Engineer: The target is the quinol monooxygenase YgiN from Negativicutes: MNGIALEQKDKGVGKVVYMHRYEVIPEKLAKYQKLATQEARRAVNEDDGVLGMFVTAEHDAPNVIHTMEIYRDREAFEKYQASEACQTYMMEVMPMFSMTHMVENMPGNIVLSDKGIHKRLVTKD

The starting binder is a nanobody: QVQLQESGGGLVQPGGSLRLSCAASGSVFSLILLGWYRQPPGKQREWVATISNKYITKYADSVKGRFAISRDNAKNTVYLQMNDLKPEDTAVYYCNAYLLGPFSWGQGTQVTVSS

Predicted complex (target, then binder):
Amino acid sequence: MNGIALEQKDKGVGKVVYMHRYEVIPEKLAKYQKLATQEARRAVNEDDGVLGMFVTAEHDAPNVIHTMEIYRDREAFEKYQASEACQTYMMEVMPMFSMTHMVENMPGNIVLSDKGIHKRLVTKD
Amino acid sequence: QVQLQESGGGLVQPGGSLRLSCAASGSVFSLILLGWYRQPPGKQREWVATISNKYITKYADSVKGRFAISRDNAKNTVYLQMNDLKPEDTAVYYCNAYLLGPFSWGQGTQVTVSS
């Protein structure tokens, strides 16, 4: 396999995935959760190029939030990021983050499959 | 990925003014949400101000009426005008750009307010 060819195909066709880690000021956590879940639901339901937005909290430190955002392509990502909805949401939640544990962004990942979200593992317990 | 470079810090007396600048690299500057944070000595980094791509601004209560964030999209630069500076404003000031991959931070610029 030519490494250049794989990278070019993924960037020109594949979905854009970002992962973030935030630390939320504990006294603002309940409000953050409400706003984040509302915007995640709205974006997936209403913004065509937003394929998924997952918001999770660490079990033993629920103010530490991990998100995974999935976009159809880079154009869809940039369109959402520039949208009034995203800007308004981020303006509201940015003051709620603690900056001791840096907000971590992961660069867009290479998508190895474009067939959609796979099923959960067969066994749950 | 956006690279950020802060400048304009320095030593100033209480009541003085400083203007911080943050130059950004990248072709999508006009689309992104920009902000300023600061880290006072021995304390956690804290949010100061944010400006949207439509020039809507928001400020921490501790700086409202004294600080003004602005942006010049033609120069890929965000500014923080700081007036009526107080000793508690002493900190390393960082700009950031949320929207372009890694949550980008500059190296910071020191502001010291002392008599």

Where do they meet?

Analyst: Mainly along the target's helical stretch from Q81 to P95, where binder L33 lies against target M90, M91 and M94. Binder F103 and W105 reach the adjoining loop. Every structure and binding outcome here is computed, and none is measured. Numbering is sequential along each chain, with no antibody scheme. Replacements are always in the binder, and the partners they touch belong to the target.

Engineer: The first round is I56→R in CDR2 and P102→E in CDR3. I56 only grazes target M91, and P102 grazes P107. Explain what these replacements do to binding.

Analyst: They enhance predicted binding and become the baseline. R56 forms a salt bridge with target E84, hydrogen-bonds to T88 and rests on M91, while E102 meets N105. The pose also shifts, giving binder Y98 and G101 hydrogen bonds to Q81. That reseating may help, but neither replacement can be credited alone.

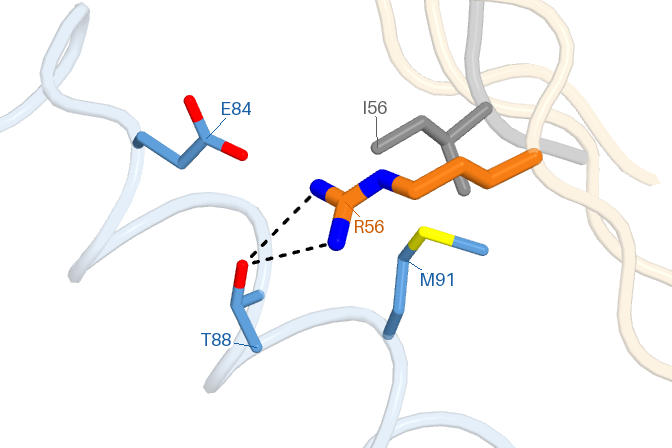
I56→R beside target E84, T88 and M91, with the old side chain gray, the new one orange and target residues blue. In every panel, a dashed line is a polar contact in that particular model; a bond that most other predictions lack is treated as absent in the text.

Engineer: Next come L33→Y, K58→L and G101→E. L33 touches the three methionines, K58 pairs with target E92, and G101's backbone hydrogen-bonds to Y18, H20 and Q81. Summarise the consequence.

Analyst: Greatly reduced predicted binding, so the baseline stays. Y33 keeps the methionines, L58 loses the salt bridge, and E101 sits near target E69. Repulsion between those glutamates, the lost charge pair and tyrosine's bulk could each contribute.

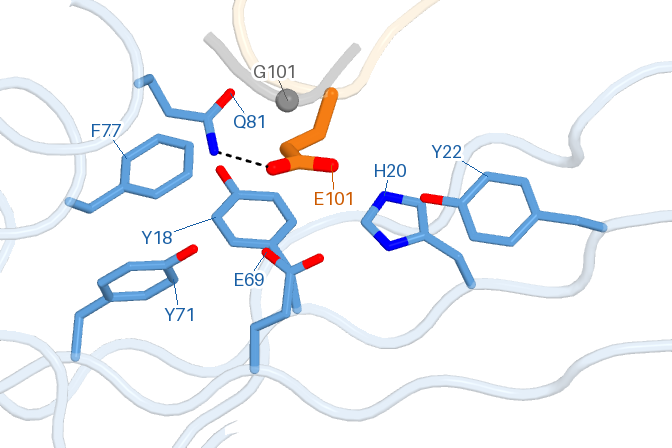
G101→E among target Y18, H20, E69, F77 and Q81.

Engineer: In what direction, if any, would L31→T, R56→H and L100→R move binding? L31 skims target Q87, R56 bonds to E84 and T88, and L100 lies against F77, E78 and Q81.

Analyst: Predicted binding stays put, as does the baseline. H56 gives up both bonds, while T31's backbone bonds to Q87 and R100 pairs with E78. Gains may offset losses, or all may be minor.

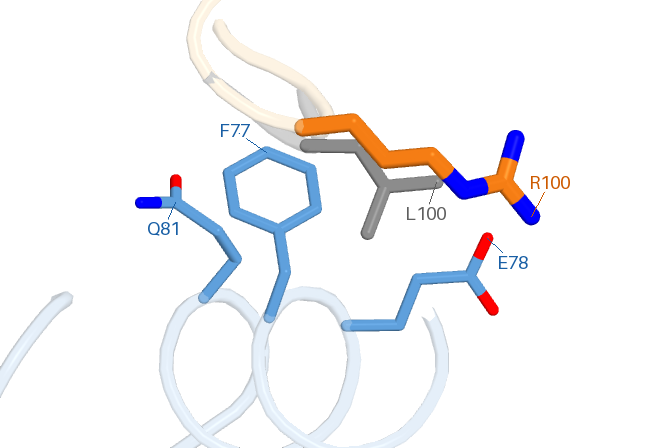
L100→R beside target F77, E78 and Q81.

Engineer: Would K58→I, Y98→I and G101→I bind any differently? K58 pairs with target E92, Y98 bonds to Q81 and touches M90, and G101 makes its backbone bonds.

Analyst: Yes, more weakly in the prediction, so they are dropped. The isoleucines touch M91, M94 and F77 respectively, but those polar links vanish. Nonpolar contact apparently fails to compensate.

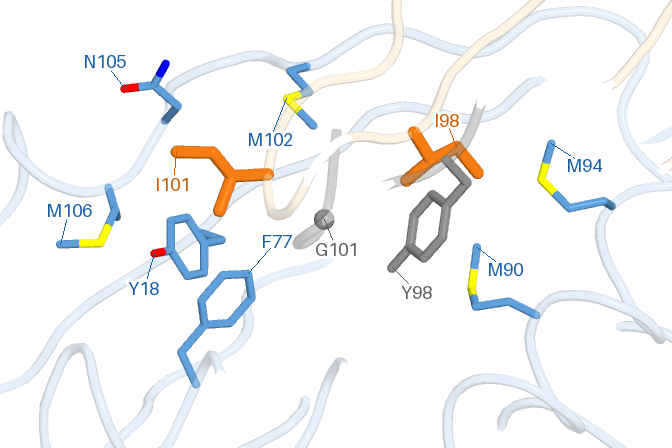
G101→I and Y98→I near target Y18, F77, M90 and M94.

Engineer: Do L33→Y, R56→P and L100→I leave affinity intact? L33 sits on the target's methionines, R56 holds E84 and T88, and L100 covers F77, E78 and Q81.

Analyst: No, predicted affinity drops sharply, and the baseline stands. I100 keeps the same partners, but Y33 loses M90 and P56 merely brushes M91. Proline may strain CDR2, and a second large drop involving Y33 suggests the ring fits poorly.

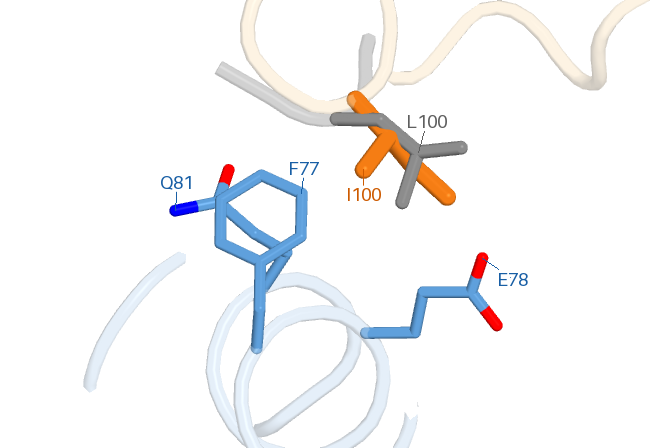
L100→I against target F77, E78 and Q81.

Engineer: What are L100→F and G101→I likely to do? L100 leans on the target helix around F77, and G101 bonds to Y18, H20 and Q81.

Analyst: Likely nothing to modelled binding, so neither is kept. F100 retains leucine's partners. I101 nestles against Y18, H20 and F77, with backbone bonds to Q81 and N105, so there seems to be room for a side chain here.

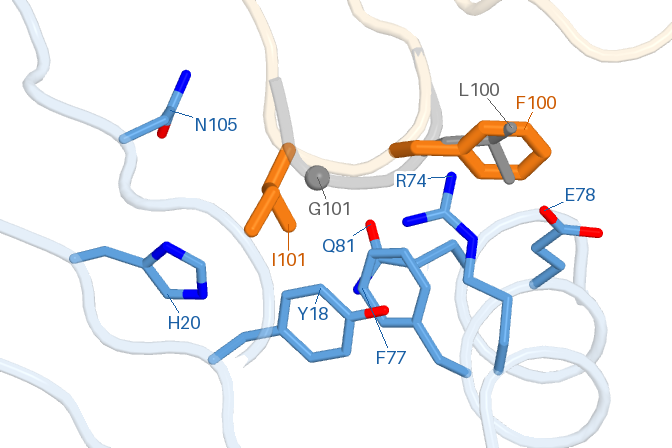
G101→I and L100→F near target Y18, H20, F77 and Q81.

Engineer: Explain the effect of R56→Y, K58→T and G101→Y. The basic residues pair with target E84 and E92, while G101 bonds through its backbone.

Analyst: They impair predicted binding and are set aside. Y56 and T58 touch M91 without salt bridges. Y101 bonds to E69, while binder F103 leaves Y22 and M90. Lost charge pairing or a displaced CDR3 could be responsible.

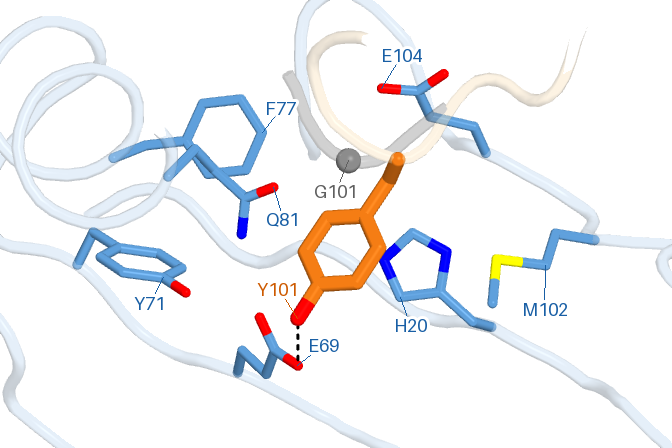
G101→Y among target H20, E69, F77 and Q81.

Engineer: Summarise the consequence of T57→W with L100→R. T57 hardly reaches target M91, and L100 contacts F77, E78 and Q81.

Analyst: Reduced binding is predicted, so the baseline holds. W57 still hardly reaches M91, and R100 keeps only F77, with no E78 salt bridge this time. That thinner contact may matter, but the contacts don't reveal tryptophan's part.

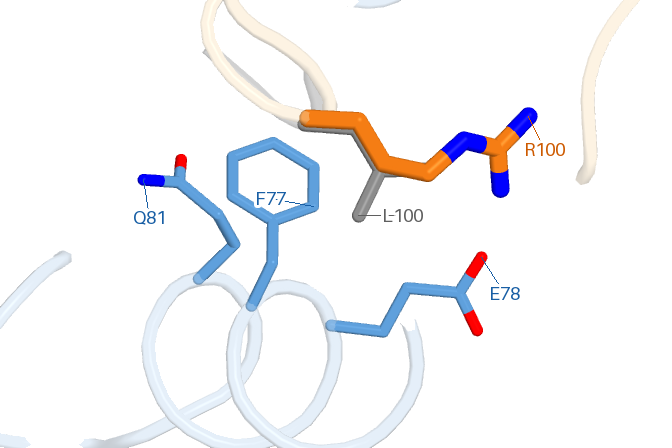
L100→R alongside target F77, E78 and Q81.

Engineer: Which way would R56→L and E102→T move binding? R56 engages target E84, T88 and M91, and E102 touches N105.

Analyst: Neither way in the prediction, and the baseline remains. L56 rests on E84 and M91, and T102 keeps N105. This suggests that neither charge is essential, although new framework contacts with target M99 and T100 may compensate.

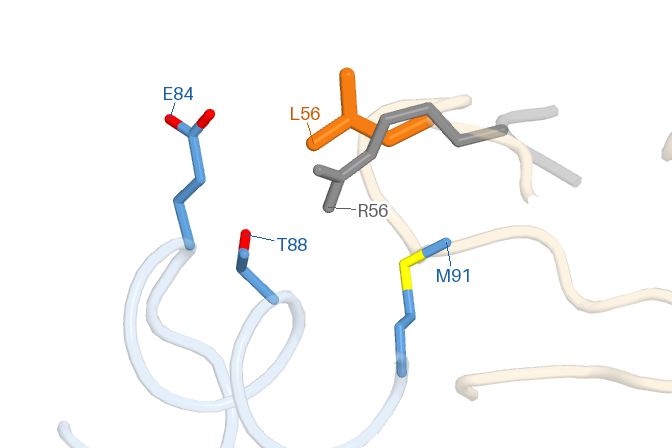
R56→L beside target E84, T88 and M91.

Engineer: Would S52→F and F103→D change binding? S52 grazes target M91, while F103 sits among Y22, M90, M94 and M99.

Analyst: Yes, computed binding is far weaker, and both are discarded. F52 gains contact with Q87 and M91, but D103 leaves the hydrophobic cluster for target T100 and M102. A carboxylate is costly to bury, making it the likelier cause, though it isn't isolated.

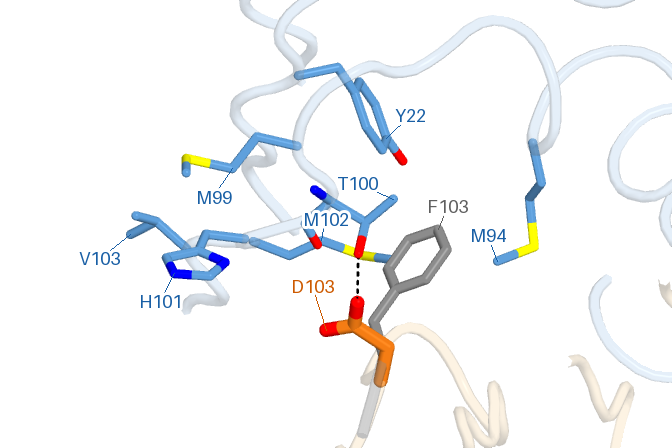
F103→D near target Y22, M94, M99, T100 and M102.

Engineer: Is affinity intact after R56→Y, Y98→V and L100→R? R56 pairs with target E84, Y98 contacts Q81 and M90, and L100 lies by F77 and E78.

Analyst: No, predicted affinity drops, so none carries forward. Y56 hydrogen-bonds to E84 and R100 pairs with E78, but V98 touches only M94. Binder G101 also loses Q81, and F103 loses Y22 and M90. Y98 may help position the whole loop.

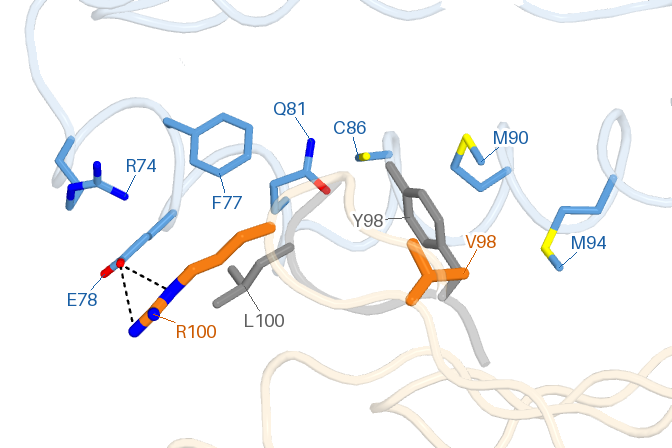
L100→R and Y98→V near target E78, Q81, M90 and M94.

Engineer: What are N96→G and L100→F likely to do? N96 just brushes target M94, and L100 meets F77, E78 and Q81.

Analyst: Likely nothing to predicted binding, leaving the baseline in place. G96 has no lasting contact, and F100 keeps all three partners. Either leucine or phenylalanine seems to suit this helix face.

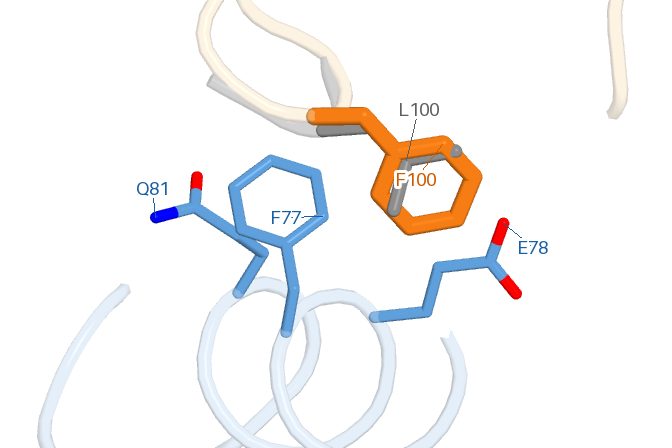
L100→F against target F77, E78 and Q81.

Engineer: Explain what I32→M and N53→S do. I32 has no stable partner, and N53 only skims target Q87.

Analyst: They enhance predicted binding and form the new baseline. M32 grazes Q87, while S53 hydrogen-bonds to it through both backbone and side chain. The short hydroxyl may fit this glutamine better, though M32 could also contribute.

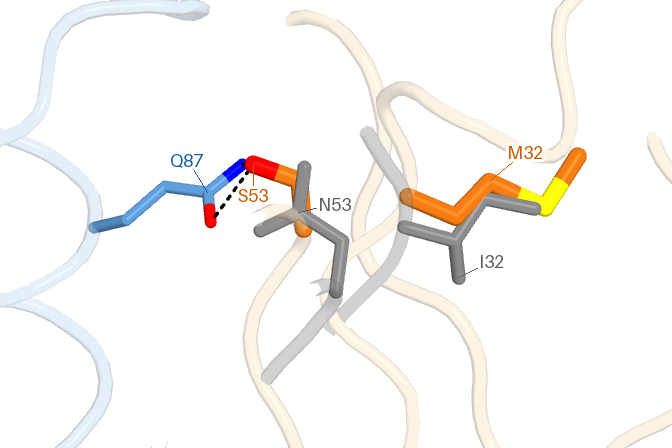
N53→S and I32→M beside target Q87.

Engineer: Summarise the consequence of R56→V and G101→N. R56 bonds to target E84 and T88, and G101 now bonds to H20 and Q81.

Analyst: Essentially unaltered binding is expected, so neither is adopted. V56 touches only M91. N101 bonds to H20 and Q81 and adds contact with Y18 and F77, possibly balancing the loss of arginine's bonds.

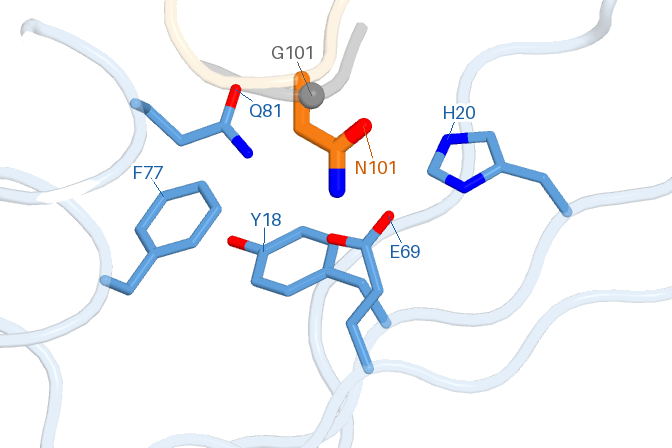
G101→N among target Y18, H20, F77 and Q81.

Engineer: In what direction would G101→Y and F103→L move binding? G101 holds target H20 and Q81, while F103 contacts Y22, M90, M94 and V103.

Analyst: Downward in the prediction, so the baseline stays. Y101 bonds to E69 and N105 but lacks glycine's two backbone bonds, and L103 reaches only M94 and M102. Leucine may underfill the cluster, or tyrosine may displace the loop.

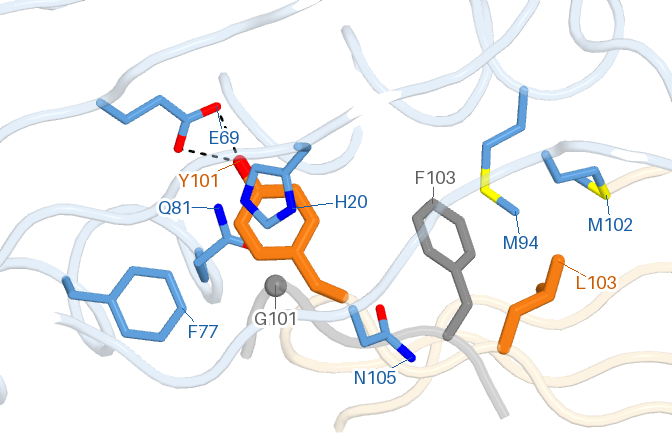
G101→Y and F103→L near target H20, E69, F77, M94 and M102.

Engineer: Would V28→D, Y55→G and G101→A bind any differently? V28 and Y55 make no consistent contact, and G101 bonds to target H20 and Q81.

Analyst: Yes, more strongly by prediction, and all three enter the baseline. A101 preserves both backbone bonds while adding contact with Y18 and F77, so its methyl plausibly fills a small gap. D28 and G55 remain without steady partners, but indirect effects can't be excluded.

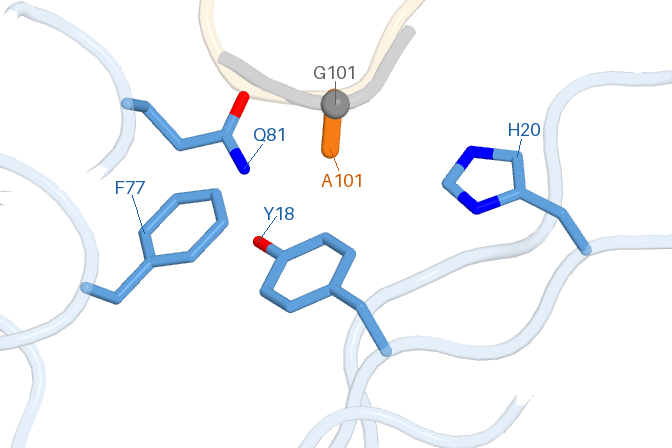
G101→A among target Y18, H20, F77 and Q81.

Engineer: Do L31→S and E102→N leave affinity intact? L31's backbone bonds to target Q87, and E102 rests on N105.

Analyst: Yes, predicted affinity is intact, and the baseline is retained. Both contacts persist, suggesting little dependence on these side chains. Binder K58 trades its E92 salt bridge for contact with M91 at no evident cost.

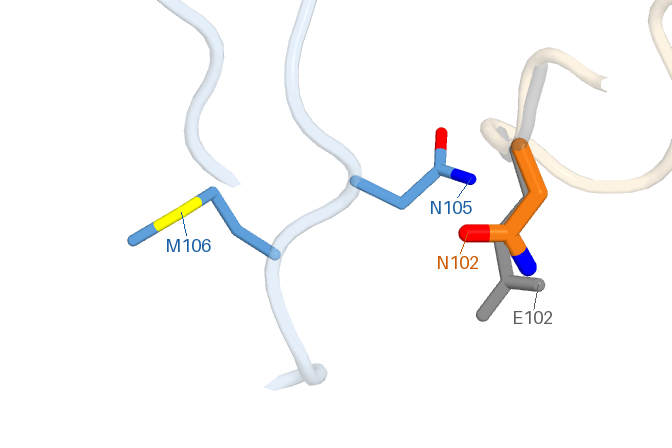
E102→N beside target N105 and M106.

Engineer: Which design is best overall?

Analyst: The one carrying V28→D, I32→M, N53→S, Y55→G, I56→R, G101→A and P102→E, whose predicted binding is far better than the start's: QVQLQESGGGLVQPGGSLRLSCAASGSDFSLMLLGWYRQPPGKQREWVATISSKGRTKYADSVKGRFAISRDNAKNTVYLQMNDLKPEDTAVYYCNAYLLAEFSWGQGTQVTVSS

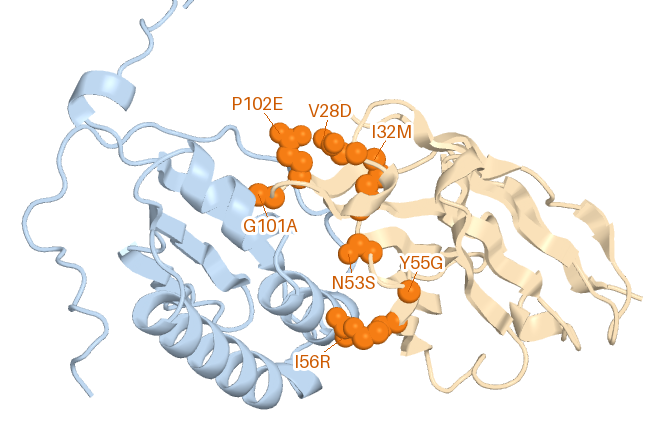
The final complex, with the target pale blue, the binder pale orange and changed side chains as orange spheres.

Engineer: What does this target want from a binder?

Analyst: The predictions favor hydrophobic cover for its methionine-rich surface, edged with hydrogen bonds. On the binder, that means leucine at 33 against M90 and M91, phenylalanine at 103 against Y22, M90 and M94, and tyrosine at 98 linking M90 with Q81. They also favor leucine or phenylalanine at 100, a small alanine at 101 that preserves the backbone bonds, and serine at 53 facing Q87. Basic residues at 56 and 58 complement target E84 and E92, although neither salt bridge looks indispensable.

Designs fare worse with tyrosine at 33, proline at 56, tryptophan at 57, glutamate or tyrosine at 101, or replacements of K58, Y98 or F103. Because the replacements always come in groups, each preference remains an inference.